Side-chain substitutions in a minibinder against a DUF2783 domain-containing protein

The target was a DUF2783 domain-containing protein from Burkholderiales, possibly a single domain of it: MSLNTELNLADPDAFYERMIELHAGLTDQQSLRLNDRLAALLSATVADTAVLREAVAVANDGANDGADDGADDAARSPIHVAKLILLLANHIGDSAILDRIFSEGARMAAELASTPAPGNVPS

The starting design was a 76-residue minibinder: MSLLDILRRYDRIARAIRRGEYPKRRLRRFIARFARRRGLDPDDPEDIRRLLREFSKIYYPFFLFRLALEELEEEA

Folding the sequences together gives this model.
């Protein structure tokens, strides 16, 4: 199977708004953890190793395109994960499936917000 | 419309913003819309400073995706 590279999100504005809502109220560290968990959930939903490997390769393509953007190295892993989220969500495309994933994302966000982060809050 | 075209535009916009070459008026308008969606006051400089700090770490990729989509739709 191959990664769907056509825009397949039924409502890209709704997707954007749901991502914003999921991160509301989280610290920076909690938001990064949420994105890692979302990428894992999306990957499990796609459940196709060839598609997942291709998505990772495309998410890393920005590194080749912006290789002389040295200031971005520190932020590269958050950008990589966010691109992977976009690619996998687009591959799924189905609004009902994505709604369930984002509902689980909201539950994960609530768990992250309620779990004490031992010494992870920036001071 | 291809997702690869959106991601290519995304990278172009990211580069332009990093170099200070992206239109400031368009950035300001989009940031103000974004602030209002977050329940922030786009006319309050403290709200905007807070948003821009979060923007660079968390929202930047999704912001760029939305900007890229909007540009491609305007061309269509």
């Amino acid at each position: 199977m191959s990664l769907n590279t056509e825009l397949n999100l039924a409502d890209p504005d709704a997707f954007y708004e749901r991502m914003i809502e999921l991160h509301a109220g989280l610290t920076d560290q909690q938001s990064l953890r949420l994105n890692d968990r979302l990428a894992a959930l999306l990957s499990a939903t796609v459940a196709d190793t060839a598609v997942l490997r291709e998505a990772v390769a495309v998410a890393n393509d920005g590194a080749n395109d912006g290789a002389d953007d040295g200031a971005d190295d520190a932020a590269r892993s958050p950008i990589h994960v966010a691109k992977l989220i976009l690619l996998l969500a687009n591959h799924i495309g189905d609004s009902a499936i994505l709604d369930r994933i984002f509902s689980e994302g909201a539950r994960m966000a609530a768990e992250l917000a309620s779990t004490p982060a031992p010494g992870n809050v920036p001071s | 419309m291809s997702l690869l075209d959106i991601l290519r535009r995304y990278d172009r916009i990211a580069r332009a913003i990093r170099r200070g070459e992206y239109p400031k008026r368009r950035l300001r308008r989009f940031i103000a819309r974004f602030a209002r969606r977050r329940g922030l006051d786009p006319d309050d400089p403290e709200d905007i400073r807070r948003l821009l700090r979060e923007f660079s770490k968390i929202y930047y990729p999704f912001f760029l995706f939305r900007l890229a989509l909007e540009e491609l739709e305007e061309e269509a």

The site on the target was largely helical. It combined nonpolar side chains (Y16, I20, L86 and L87) with acidic ones (D13, E17 and E21) and the basic K83, beside a loop running through T5 and L7. All structures and effects on binding described here were computed, not measured in experiments. Each round was compared with the best design so far, the incumbent, and substitutions always refer to the binder.

Round 1 introduced R15N + L69R, in the binder's first and fourth helices. The starting design had no reliable placement on the target, so neither original residue had assignable contacts. The variant came out about level in the prediction and was not kept. Its position remained just as uncertain.

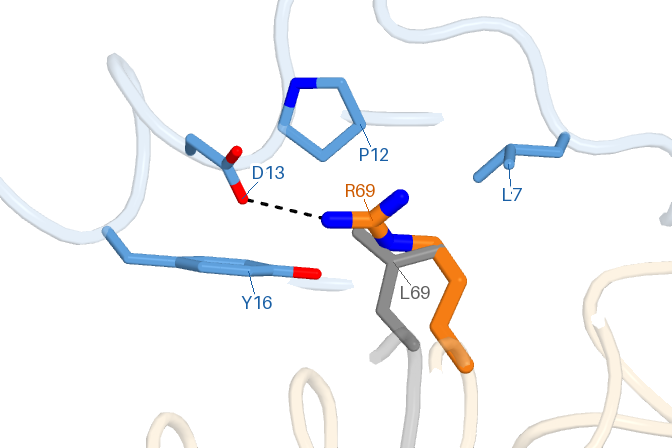
L69R is shown near target L7, P12, D13 and Y16, with the old side chain gray, the new one orange and target residues blue. Each close-up shows one of several predicted models, with close polar atoms joined by dashes; only those that persist from model to model count as bonds in the text.

In round 2, S2W + I6Y put aromatic rings in the binder's opening loop and first helix, where no contacts were yet established. This pair came out behind in the prediction. With neither design convincingly docked, contacts could not explain the loss.

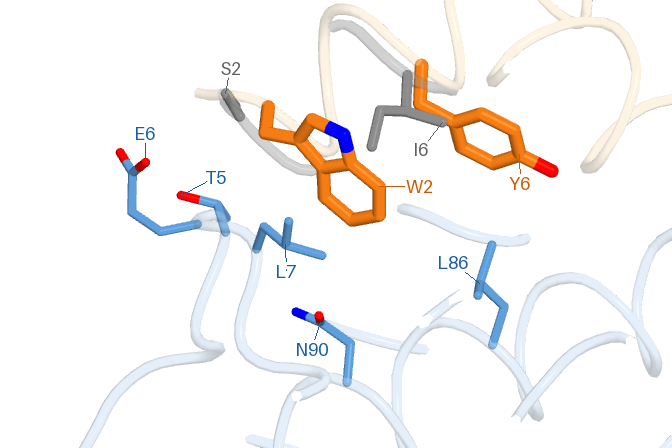
S2W + I6Y is shown with target T5, E6, L7, L86 and N90.

Round 3 reversed a charge in the first helix with R19E, again at a residue without a known partner. The prediction hardly moved. No dependable binding arrangement emerged, and the starting design remained the incumbent.

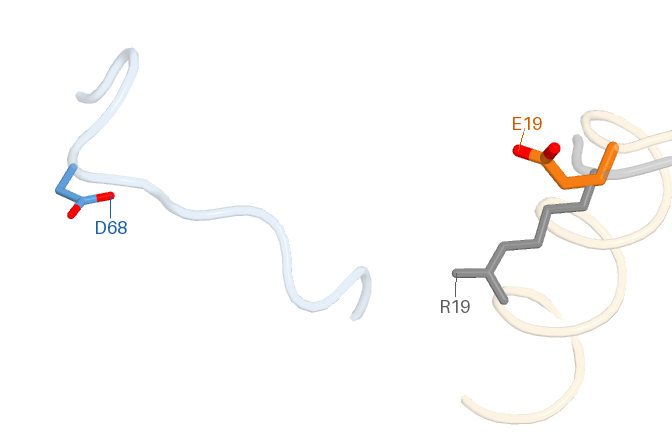
R19E is shown beside target D68.

Round 4 tested L3I near the start of the first helix, where the leucine had no defined contacts. The variant came out ahead in the prediction and became the incumbent. It now had a credible placement, with I3 lying against target T5, L87 and N90 and making a backbone-to-backbone hydrogen bond with T5. Isoleucine branches closer to the backbone than leucine, and that shape may have fitted the meeting point of the target's loop and helix better.

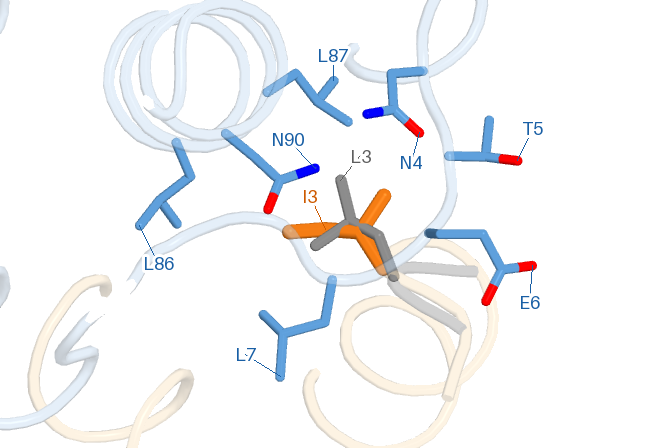
L3I is shown among target T5, L7, L86, L87 and N90.

Round 5 combined I3G + R18K. Binder I3 held the contacts just described, whereas R18, further along the helix, only grazed target D68. The combination fell behind in the prediction, and the model could no longer place it reliably. Removing the isoleucine side chain was the likelier cause, although the two substitutions were not separated.

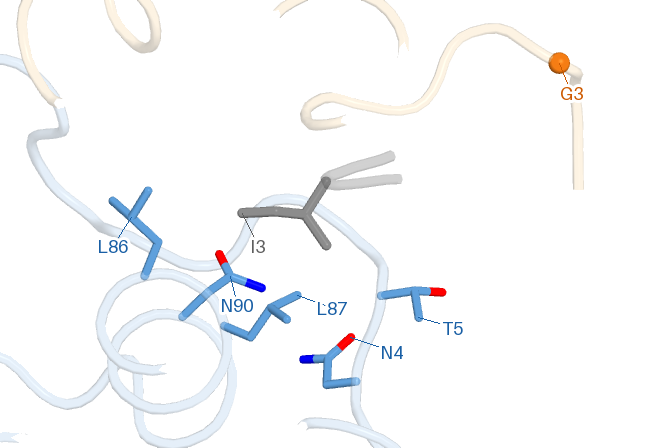
I3G, laid onto the earlier design's pose, is shown with target T5, L86, L87 and N90.

Round 6 made E54L in the third helix, at a glutamate with no persistent target contact. The result was a tie in the prediction, so the incumbent stood. The leucine just brushed target A24, and binder I58 gained contact with target L32. A nonpolar group so near the margin probably buried too little surface to matter.

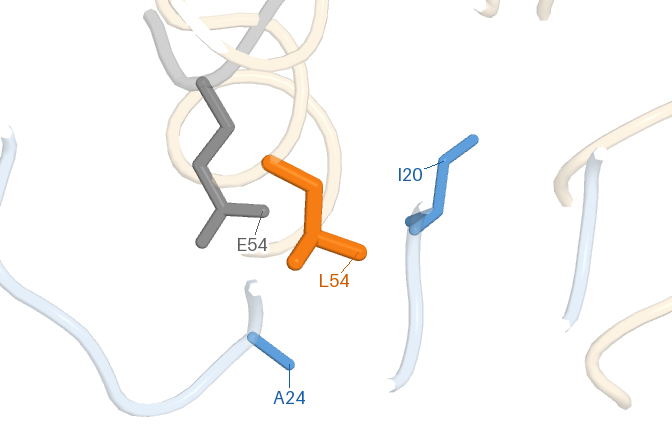
E54L is shown with target I20 and A24.

Round 7 applied R18N to the arginine that skimmed target D68. The variant finished level in the prediction and was set aside. The asparagine had no lasting partner, while binder Y10 came to rest against target I79. The arginine's marginal contact therefore seemed dispensable.

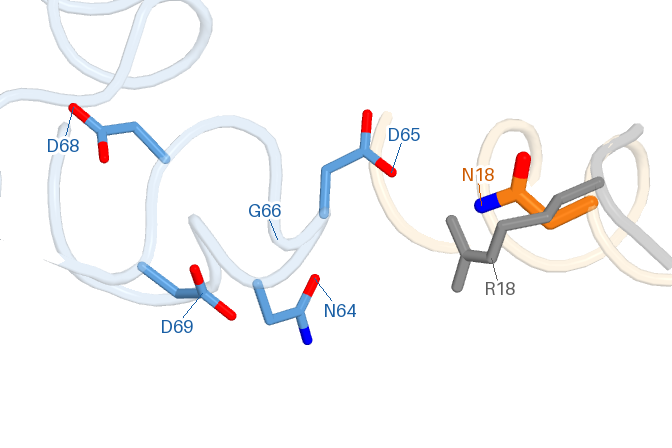
R18N is shown near target N64, D65 and D68.

Round 8 enlarged a ring in the fourth helix with Y59W. The tyrosine lay against target I20 and H23 and hydrogen-bonded to the I20 backbone. Predicted binding was much the same, and the tyrosine stayed. Tryptophan extended the packing to target A24 but lacked that hydrogen bond, and a bond from binder S2 to the target T5 backbone also disappeared. The gains and losses may have cancelled.

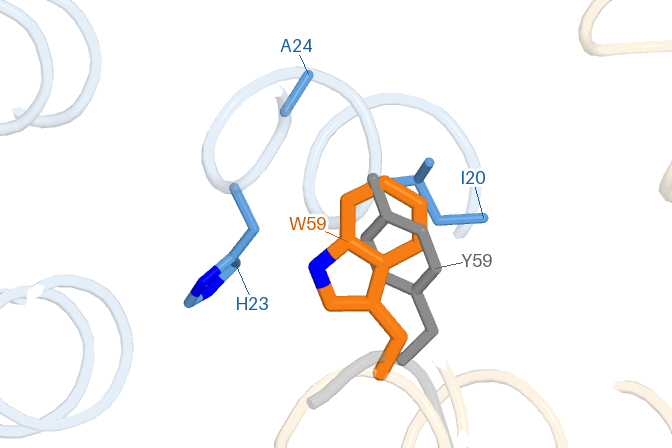
Y59W is shown against target I20, H23 and A24.

Round 9 tested I3N alone, replacing the residue that met target T5, L87 and N90. It came out behind in the prediction. As with leucine and glycine at this position, no trustworthy placement was found. Asparagine is similar in size to isoleucine but polar, so the pattern suggested a need for both nonpolar character and a particular shape.

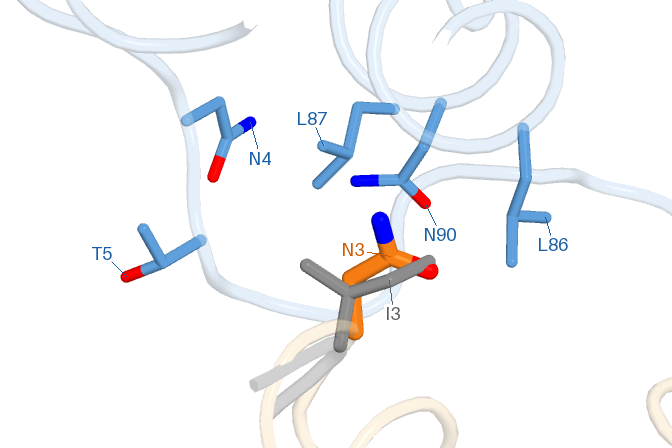
I3N is shown with target T5, L86, L87 and N90.

Round 10 paired F65L + R66K in the fourth helix. Binder F65 rested on target L86, while R66 contacted target D13 and Y16 and formed a salt bridge with D13. The pair drew level in the prediction and was not adopted. Leucine still reached L86, and lysine kept the salt bridge and the Y16 contact, so each apparently preserved its predecessor's role. Elsewhere, binder I3 and Y10 gained target L86 and I79, respectively, and the binder's S2 hydrogen bond was lost.

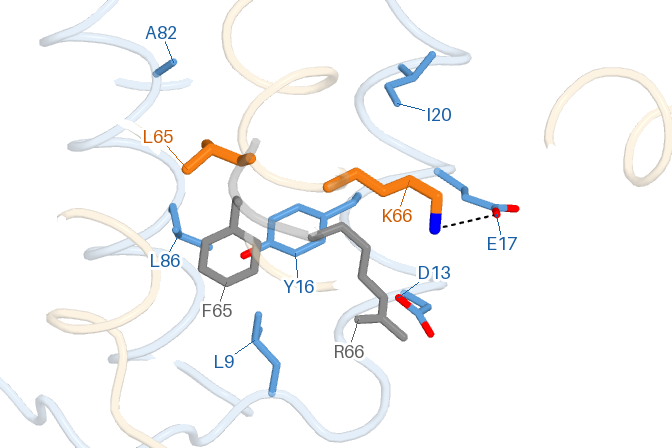
F65L + R66K is shown with target D13, Y16, A82 and L86.

In round 11, F65Y added a hydroxyl to the ring that sat on target L86. The prediction showed no clear change, leaving the incumbent in place. Tyrosine touched target F15 and Y16 as well as L86, and binder I58 met target L32, but the binder's S2 hydrogen bond again vanished. Wider contact did not by itself bring an advantage.

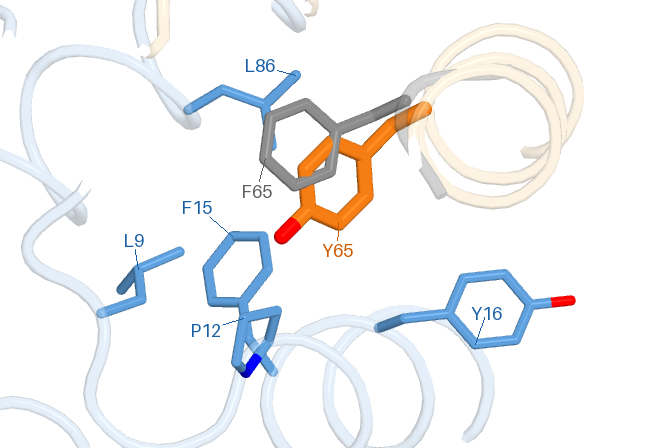
F65Y is shown with target F15, Y16 and L86.

Round 12 introduced L69Q, one helical turn further on, where the leucine lay against target P12. Glutamine came out ahead in the prediction and joined I3 in the incumbent. It retained P12, added packing on target Y16 and hydrogen-bonded to that tyrosine. Binder I3, Y10 and F65 also gained target L86, I79 and A82, respectively, although the binder's S2 hydrogen bond was lost. Glutamine probably suited the spot because its carbon chain could pack while its amide supplied a polar partner for Y16.

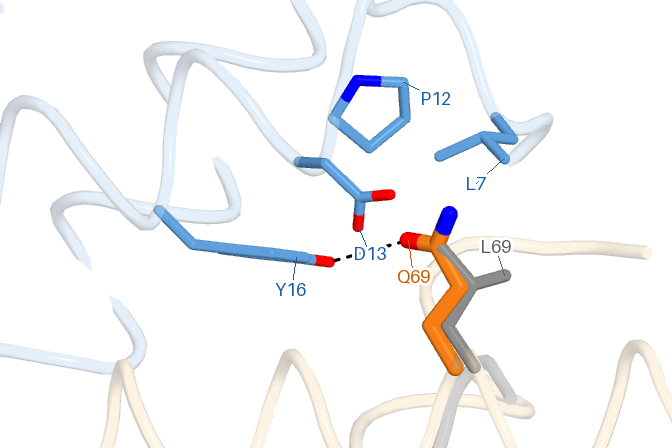
L69Q is shown with target L7, P12, D13 and Y16.

Round 13 combined F65Y + Q69A. By then binder F65 contacted target Y16, A82, K83 and L86, and Q69 engaged target P12 and Y16. The variant came out behind in the prediction. Y65 kept only L86, and A69 had no consistent contact. Binder I6 and F62 picked up target L7 and L86, respectively, but binder I3 left L86 and binder M1 lost a backbone hydrogen bond with L7. Since F65Y had been neutral earlier, losing the glutamine was the more plausible cause, though that earlier comparison involved a different incumbent.

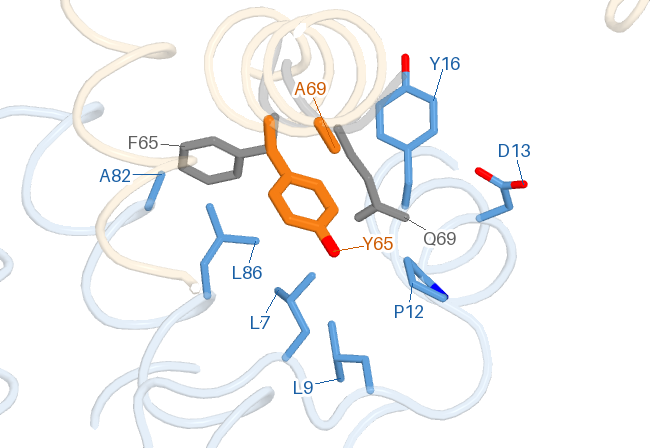
F65Y + Q69A is shown with target P12, Y16, A82 and L86.

Round 14 brought together Y59S + R66Y. Binder Y59 lay on target I20 and H23, while R66 bridged to target D13 and rested on target Y16. The pair came out far ahead in the prediction, and both substitutions were carried forward. S59 retained only H23, and Y66 packed against D13 and Y16 without a salt bridge. In the binder's second helix, R37 gained contact with target D13, and R38 gained packing and a salt bridge with target E17. Shrinking one side chain and reshaping the other may have let this helix settle against the acidic patch, but neither substitution was tested alone.

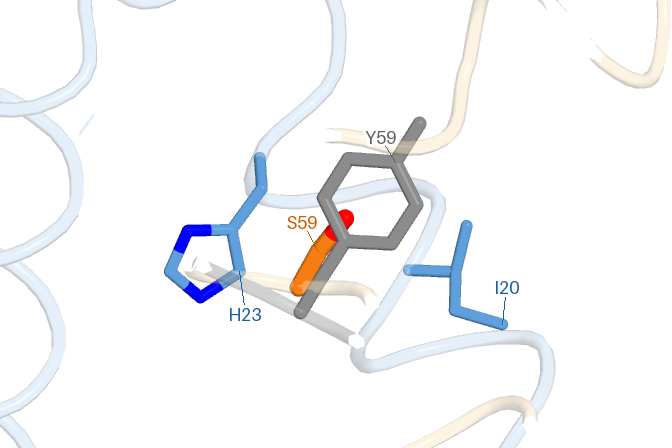
Y59S is shown beside target I20 and H23.

Round 15 made D11S in the first helix, where the aspartate formed a salt bridge with target K83. The prediction put this variant behind, and the aspartate stayed. Serine instead hydrogen-bonded to the backbone of target N64 and touched target D65, while binder R37 and R38 lost their newly gained contacts. The charge pair with K83 may thus have helped orient the whole binder.

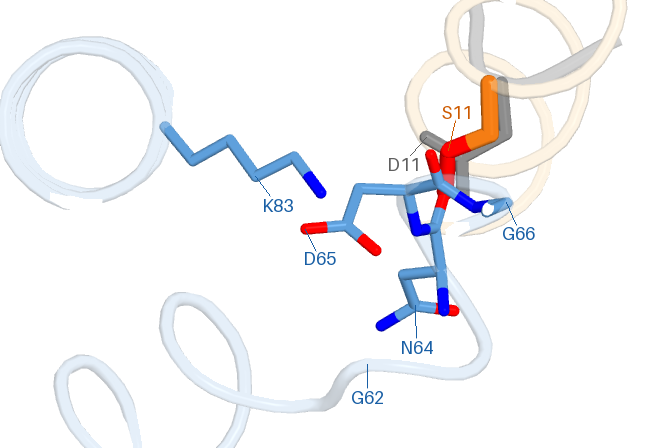
D11S is shown with target N64, D65 and K83.

Round 16 tested L7Y, at a first-helix leucine that lay against target K83 and L87. Tyrosine came out behind in the prediction. It touched K83 and hydrogen-bonded to its backbone, but no longer reached L87. Binder I3 and L4 also lost their packing on target T5, and binder Y10 left K83. The larger ring probably disturbed the seating of the helix more than one hydrogen bond could offset.

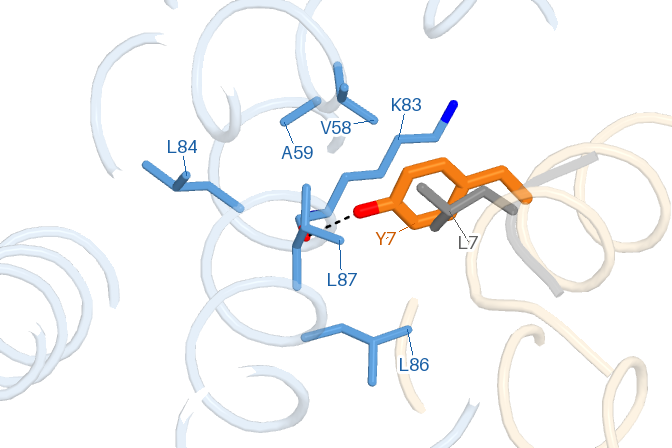
L7Y is shown with target K83, L86 and L87.

The best design overall was that of round 14, carrying L3I + Y59S + R66Y + L69Q. It came out far ahead of the start in the prediction and had a confidently modelled interface. Its sequence was: MSILDILRRYDRIARAIRRGEYPKRRLRRFIARFARRRGLDPDDPEDIRRLLREFSKISYPFFLFYLAQEELEEEA

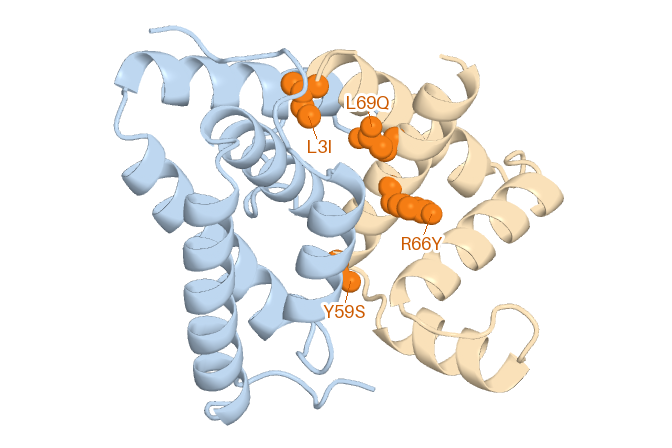
The whole final complex is shown with the target pale blue, the binder pale orange and side chains differing from the start as orange spheres.

For this target, the predictions favored a first helix with isoleucine at binder position 3 against target T5, L86, L87 and N90, leucine at 7 against target K83 and L87, and an acidic residue at 11 opposite K83. In the fourth helix they favored glutamine at 69, able to pack and hydrogen-bond at target Y16, and a small serine at 59 together with an aromatic tyrosine at 66. Binder F34, F55, I58, F62 and F65 supplied further nonpolar packing, much of it around target I20, A82 and L86, while binder R37 and R38 complemented the target's acidic patch. Of these supporting positions only 65 was varied.

The predictions argued against leucine, asparagine and probably glycine at binder position 3, a bulky ring at 7, loss of the charge at 11 and probably truncation at 69. Added nonpolar surface at 54 or 59 brought no predicted benefit. Binder E70 and E73 remained close to the like-charged target D13, a possible repulsion that was never tested.